The target is a NusG-like N-terminal domain-containing protein from Gammaproteobacteria. Its site combines strand residues such as D5 and Y53, loops bearing F50, F80 and S88, and a helix carrying I91, H94 and V95.

Target sequence: MTWYDLQHKPAQGDRALAHLQNQDVDCFYPKVQVEKIKSGKRAQKLEPLFRGYMFVNLEQTDPNWAKIRSTRGVLRVVSFANKPAAISDEIIQHVKDSLNAITQQGGLKHGEAVQMSEGAFEGINAVFQAYDGEERAIVLISFMQKHQRVKVPVSAIKR

Starting design, a 64-residue minibinder: MSPEEVIRRLEELRRRAERGEDPEETAEEYHELIEEAVRVGVPPEEVILAMENLFDFLDYIASQ

Co-folded model of the target and the binder:
Amino acid sequence: MTWYDLQHKPAQGDRALAHLQNQDVDCFYPKVQVEKIKSGKRAQKLEPLFRGYMFVNLEQTDPNWAKIRSTRGVLRVVSFANKPAAISDEIIQHVKDSLNAITQQGGLKHGEAVQMSEGAFEGINAVFQAYDGEERAIVLISFMQKHQRVKVPVSAIKR
Amino acid sequence: MSPEEVIRRLEELRRRAERGEDPEETAEEYHELIEEAVRVGVPPEEVILAMENLFDFLDYIASQ
């Protein structure tokens, strides 16, 4: 069994997932909880970690690529030089681990003090500004006498 | 390669992708470097960011 990457049609990720699962295809479509404020109320929404993409685990020998490509909601198989690109198990595990960390830290508010937990700014205090898409955040860091706005993964910040 | 060198190369590839240079080759290098990043112990959040950048670039290529 080997993991591969699929692009699904715009806004058809759940459709592609359902049809692939009906074919008994082992799928991983990572989603994260995103807190949004709408009309003065908090709302939780489950959104894809990677918009437009999901992963499938297929038999290493003789995968039925034609059937996969023709599945409703599937746009293409990610390929280089016409060869489907294999994804290592280690990458899949990294995504799962990052997803757990993001889920545990839930929605942040503008102006909330956070600390950088990993990366080049590890241990530095920052101020949360906003989410940037579904999986990133903009933080304000005071570093070397300058204020900088930096885009970081949500998993790289902690309360 | 060291984790720090891989991170620097990922940023170079991100900039190359923004310039649109050799898009399919750039995307392939991105994919290979992400696999290397995992092997050498790059922090998971940097791997996720690189994957997001790769998928944004793949969307761009597909739209051309």

Every structure and every effect on binding here is computed, not measured. Mutations always refer to the binder, which meets the target with helices 2 and 3. Each trial is compared with the working design, the best one so far.

Imagine the starting design with A27G+E35M+V38P, all in helix 2. A27 grazes target F80, E35 hydrogen-bonds to target S88 and touches I91, and V38 rests on target E90, I91 and H94. How would affinity compare?

Result: Predicted affinity is about the same, and the working design stays. G27 and P38 keep their predecessors' contacts, while M35 trades hydrogen bonds for packing on target I87, S88 and I91. Binder E24 gains a hydrogen bond to the target's A81 backbone, and binder L58 reaches target F80. Gains and losses may cancel.

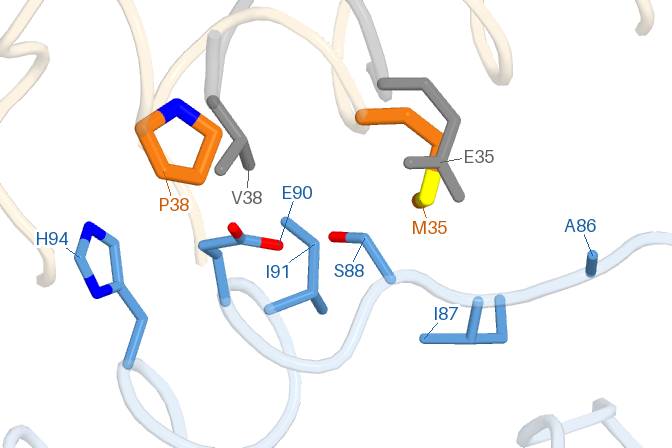
E35M and V38P near target S88, I91 and H94, with old side chains gray, new ones orange and target residues blue. Here and below, any dashes link polar atoms that lie close in one sampled model; the text counts only contacts that most of the models share.

Is E45F+F55Y, in helix 3, a favourable change? E45 has no steady contact, while binder F55 lies against target D5, F50, Y53 and F55.

Result: It is predicted to be strongly unfavourable. No reliable binding pose emerges, so contacts cannot tell us which mutation is responsible.

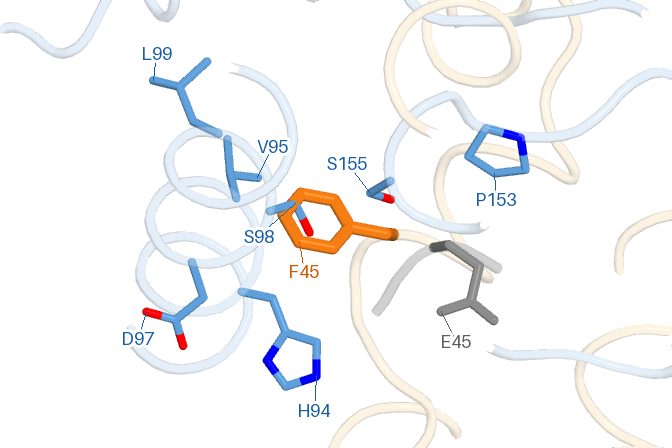
E45F laid onto the earlier pose, near target S98, L99 and P153.

Is binding preserved, improved or reduced by E45I+E52Q? Of these helix 3 glutamates, only E52 has a steady partner, target F50.

Result: Predicted binding is greatly reduced. The binder adopts a different pose, with I45 on target F50 and Q52 touching F50 and Y53 and hydrogen-bonding to D5. These contacts apparently fail to make up for the original arrangement.

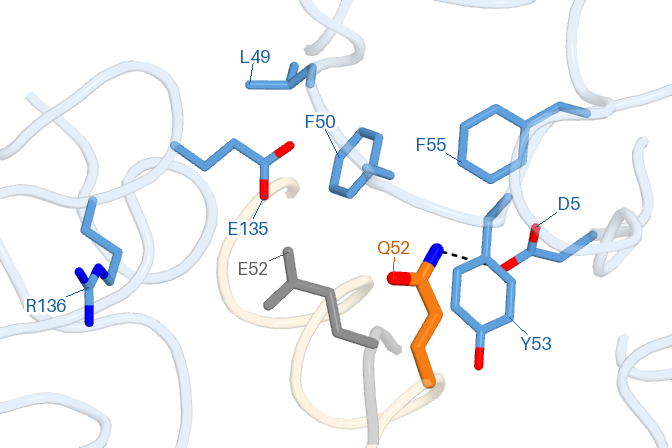
E52Q with target D5, F50 and Y53.

Say we introduce V38R+F55M, changing the valine against the target's helix and the ring against its aromatic cluster. Gain, loss or no real change?

Result: A large predicted loss, with no dependable pose. Arginine brings length and charge to a compact nonpolar contact, and methionine gives up a flat ring. Either could matter.

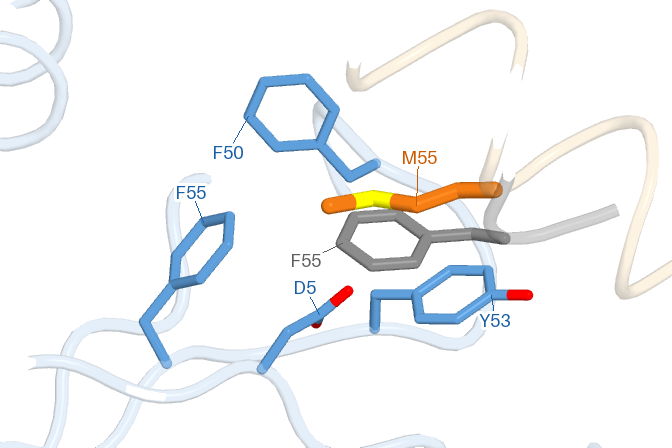
F55M with target D5, F50, Y53 and F55.

How would affinity compare with E28D+E35M? In helix 2, E28 leans on target F80, and E35 hydrogen-bonds to S88.

Result: Predicted affinity is lower. D28 still touches F80, and M35 packs on target I87 and I91 without the hydrogen bonds. Binder I48 and M51 also lose target S98 and V95, respectively. E35M was tolerated in the first trial, so its cost, if any, seems to depend on its companions.

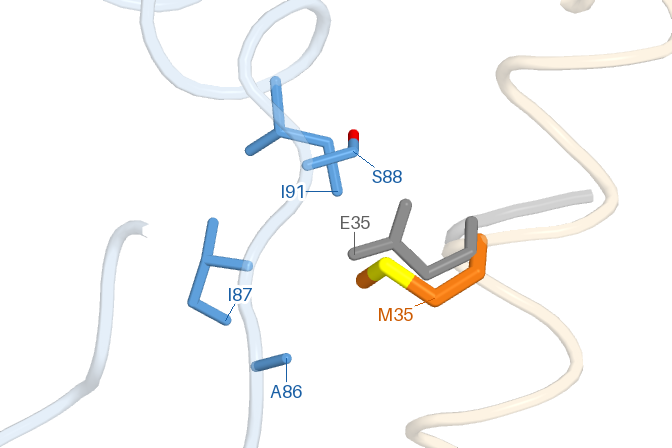
E35M with target I87, S88 and I91.

Would A27L+E52Y+F55L be favourable? A27 only brushes target F80, E52 touches F50, and binder F55 sits in the aromatic cluster.

Result: The prediction is strongly unfavourable, and the pose shifts. L27 reaches target F80 and Y52 adds L140, but L55 keeps only target F50 and F55, losing D5 and Y53. Binder P23 and E24 replace E28 and H31 on F80, and binder E35 approaches the like-charged target E90. Lost ring packing and charge repulsion may both contribute.

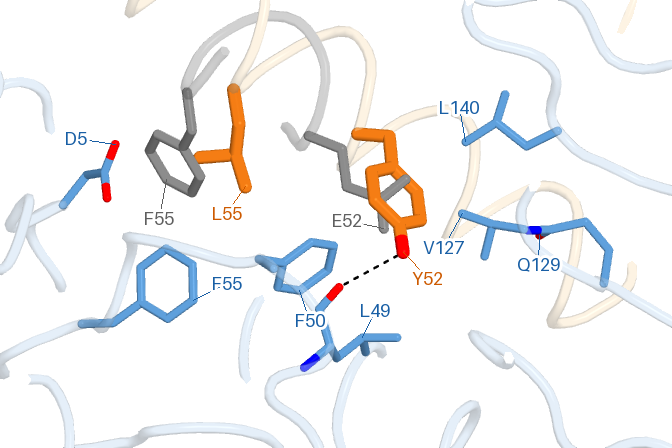
E52Y and F55L with target F50, F55 and L140.

Does V38A+E45D+E52L preserve, improve or reduce binding? V38 meets the target's helix, E45 has no steady partner, and E52 meets target F50.

Result: Binding is predicted to fall sharply, and no convincing pose is found. Alanine may leave a gap beside target I91, but the three effects cannot be separated.

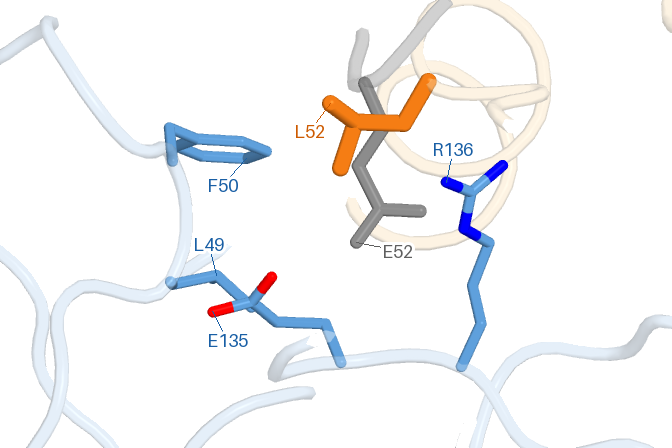
E52L laid onto the earlier pose, near target L49 and F50.

Suppose we try V38F+E45H, putting rings in place of the valine beside target I91 and H94 and the glutamate without a steady contact. Gain, loss or neither?

Result: The computed loss is large, with no trustworthy pose. Phenylalanine could crowd a spot that accommodates valine or proline, though E45H may matter as much.

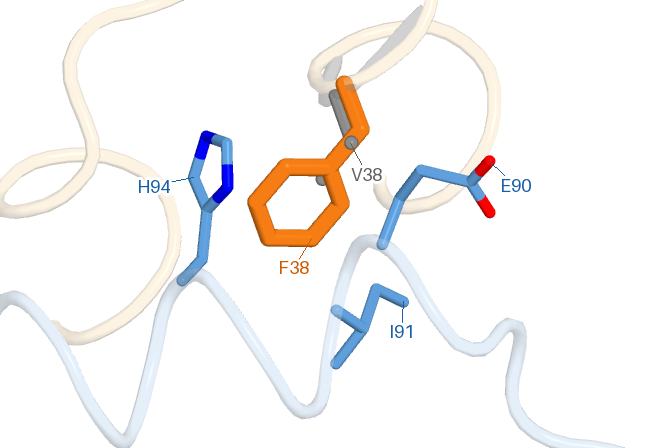
V38F laid onto the earlier pose, beside target E90, I91 and H94.

Picture E35A+P44E+M51T. E35 bonds to target S88; in helix 3, P44 touches target H94, and M51 reaches target F50, F55, I91 and V95. Where would affinity stand?

Result: Predicted affinity is far lower, and the pose is uncertain. Alanine cannot make side-chain hydrogen bonds, and short, polar threonine probably cannot fill methionine's hydrophobic space. The share due to P44E is unknown.

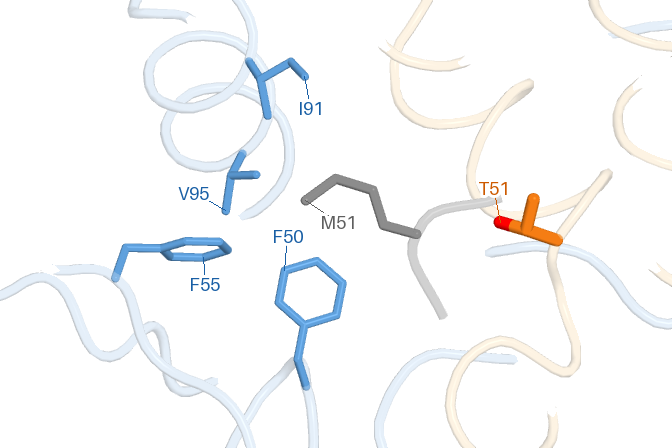
M51T laid onto the earlier pose, among target F50, F55, I91 and V95.

Is E45I+V47I+E52P a change for the better? All lie in helix 3, where E45 lacks a steady contact, V47 touches target H94 and E52 touches F50.

Result: No, it is predicted to be much worse, with no reliable pose. Proline lacks the backbone NH that a helix uses for hydrogen bonding, so P52 may distort this one, although it is not tested alone.

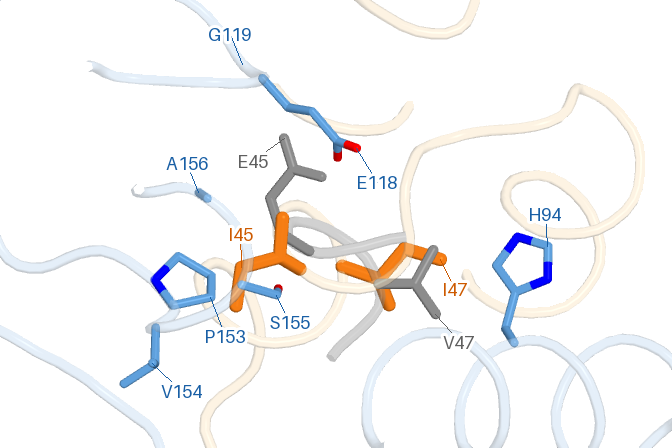
E45I and V47I laid onto the earlier pose, near target H94 and P153.

What happens to binding with V38Y+E52M, which replaces the contacts on the target's helix and on its F50?

Result: Predicted binding drops steeply, and the complex cannot be placed with confidence. Tyrosine joins arginine and phenylalanine as a large residue at position 38 in a poorly faring variant. That suggests limited room, though each comes with another mutation.

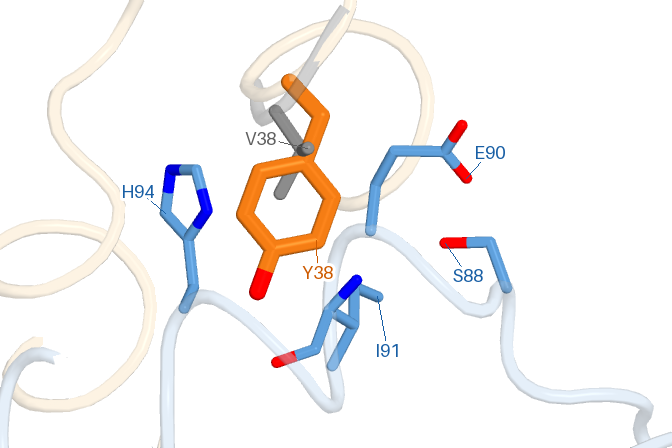
V38Y laid onto the earlier pose, beside target E90, I91 and H94.

Say we make E24I+P43F+A62L. E24 in helix 2 skims target F80, loop residue P43 has no steady partner, and A62 in helix 3 grazes target R76. Gain, loss or little change?

Result: A large loss is predicted. I24 still only skims F80, F43 brushes target K151, L62 packs against R76, and binder I48 adds target L49. These contacts do not explain the decline.

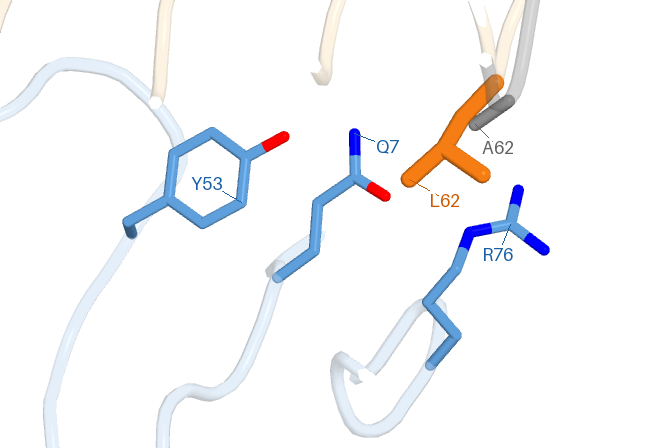
A62L with target Q7, Y53 and R76.

Imagine E45Y+E52D, replacing the glutamate with no steady partner and shortening the one on target F50. How does affinity compare?

Result: Computed affinity is far lower, without a credible pose. Every variant that replaces E45 has fared much worse, even with aspartate there. E45 may have a role that contacts miss, but it never changes alone.

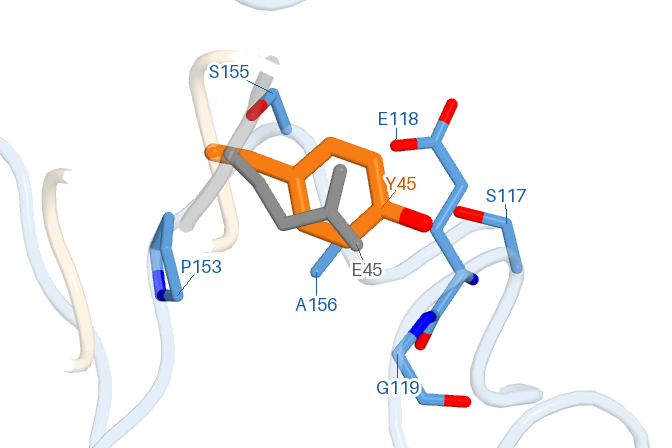
E45Y laid onto the earlier pose, near target E118, P153 and S155.

Could E52N+L54Y+F55Y be favourable? In helix 3, E52 touches target F50, L54 has no steady contact, and binder F55 lies in the aromatic cluster beside target D5.

Result: Yes, it is predicted to be favourable, and it becomes the working design. The pose shifts, N52 stays on target F50, and Y54 reaches target F80. Y55 packs on target D5, F50 and Y53 and hydrogen-bonds to D5. Tyrosine plausibly suits a spot where aromatic rings border an acid. Yet F55Y fared badly alongside E45F, so the credit belongs to the combination.

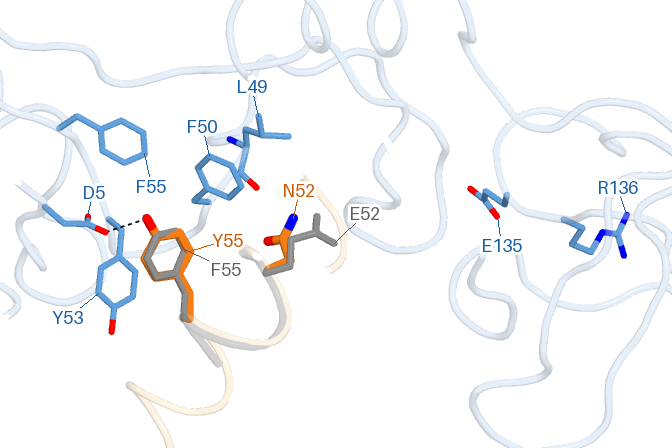
F55Y and E52N with target D5, F50 and Y53.

Is binding preserved, improved or reduced when we add L49Q+D59T to this working design? Both are in helix 3, where L49 has no steady contact and D59 hydrogen-bonds to target Q7 and Y53.

Result: Predicted binding improves, and both mutations are carried forward. Q49 also has no steady partner. T59 gives up Q7 but hydrogen-bonds to Y53 through backbone as well as side chain, while binder H31 loses target A85. Removing a negative charge near the target's D5 could help, as could a more polar residue at position 49; the trial cannot distinguish them.

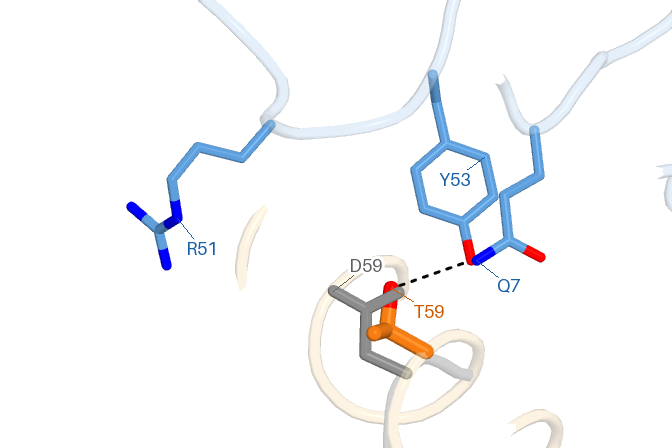
D59T with target Q7, R51 and Y53.

Suppose we add H31R+V47I. H31 in helix 2 rests on target F80 and hydrogen-bonds to the A86 backbone, while V47 touches target H94. Gain, loss or no real change?

Result: A predicted loss, so the working design stays. R31 keeps F80 but loses the hydrogen bond, and I47 keeps H94. Binder E24 and L58 gain contact with F80, apparently without compensating. The lost bond is a plausible cause, though V47I may contribute.

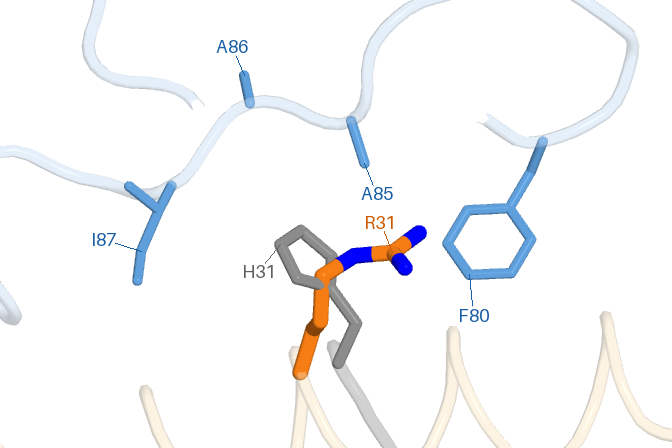
H31R with target F80, A85 and A86.

The best design overall carries L49Q+E52N+L54Y+F55Y+D59T. It is predicted to bind better than the start, with a confidently modelled interface.

Final sequence: MSPEEVIRRLEELRRRAERGEDPEETAEEYHELIEEAVRVGVPPEEVIQAMNNYYDFLTYIASQ

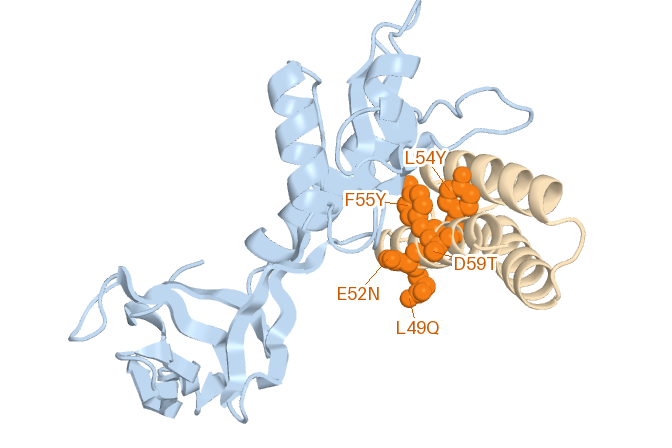
The final complex, with the target pale blue, the binder pale orange and side chains that differ from the start as orange spheres.

So what does this target want? The predictions favour a hydrophobic centre, with binder I48 and M51 against target F50 and M51 also reaching I91 and V95. Compact nonpolar residues at binder positions 38, 44 and 47 surround target H94. They favour Y55 beside target D5 and Y53, together with N52 on target F50 and Y54 on F80, while L58 covers target Y53 and V78.

Around that centre, the favoured design uses polar anchors: H31 to the target's A86 backbone, E24 to its A81 backbone, E35 to S88, T59 to Y53, and a salt bridge from D56 to target R51. Since mutations always come in groups, the cautions are tentative. The predictions argue against replacing E45, putting a large residue or alanine at position 38, shortening M51, placing proline at 52, removing the ring at 55, or adding hydrophobic bulk merely to make more contact.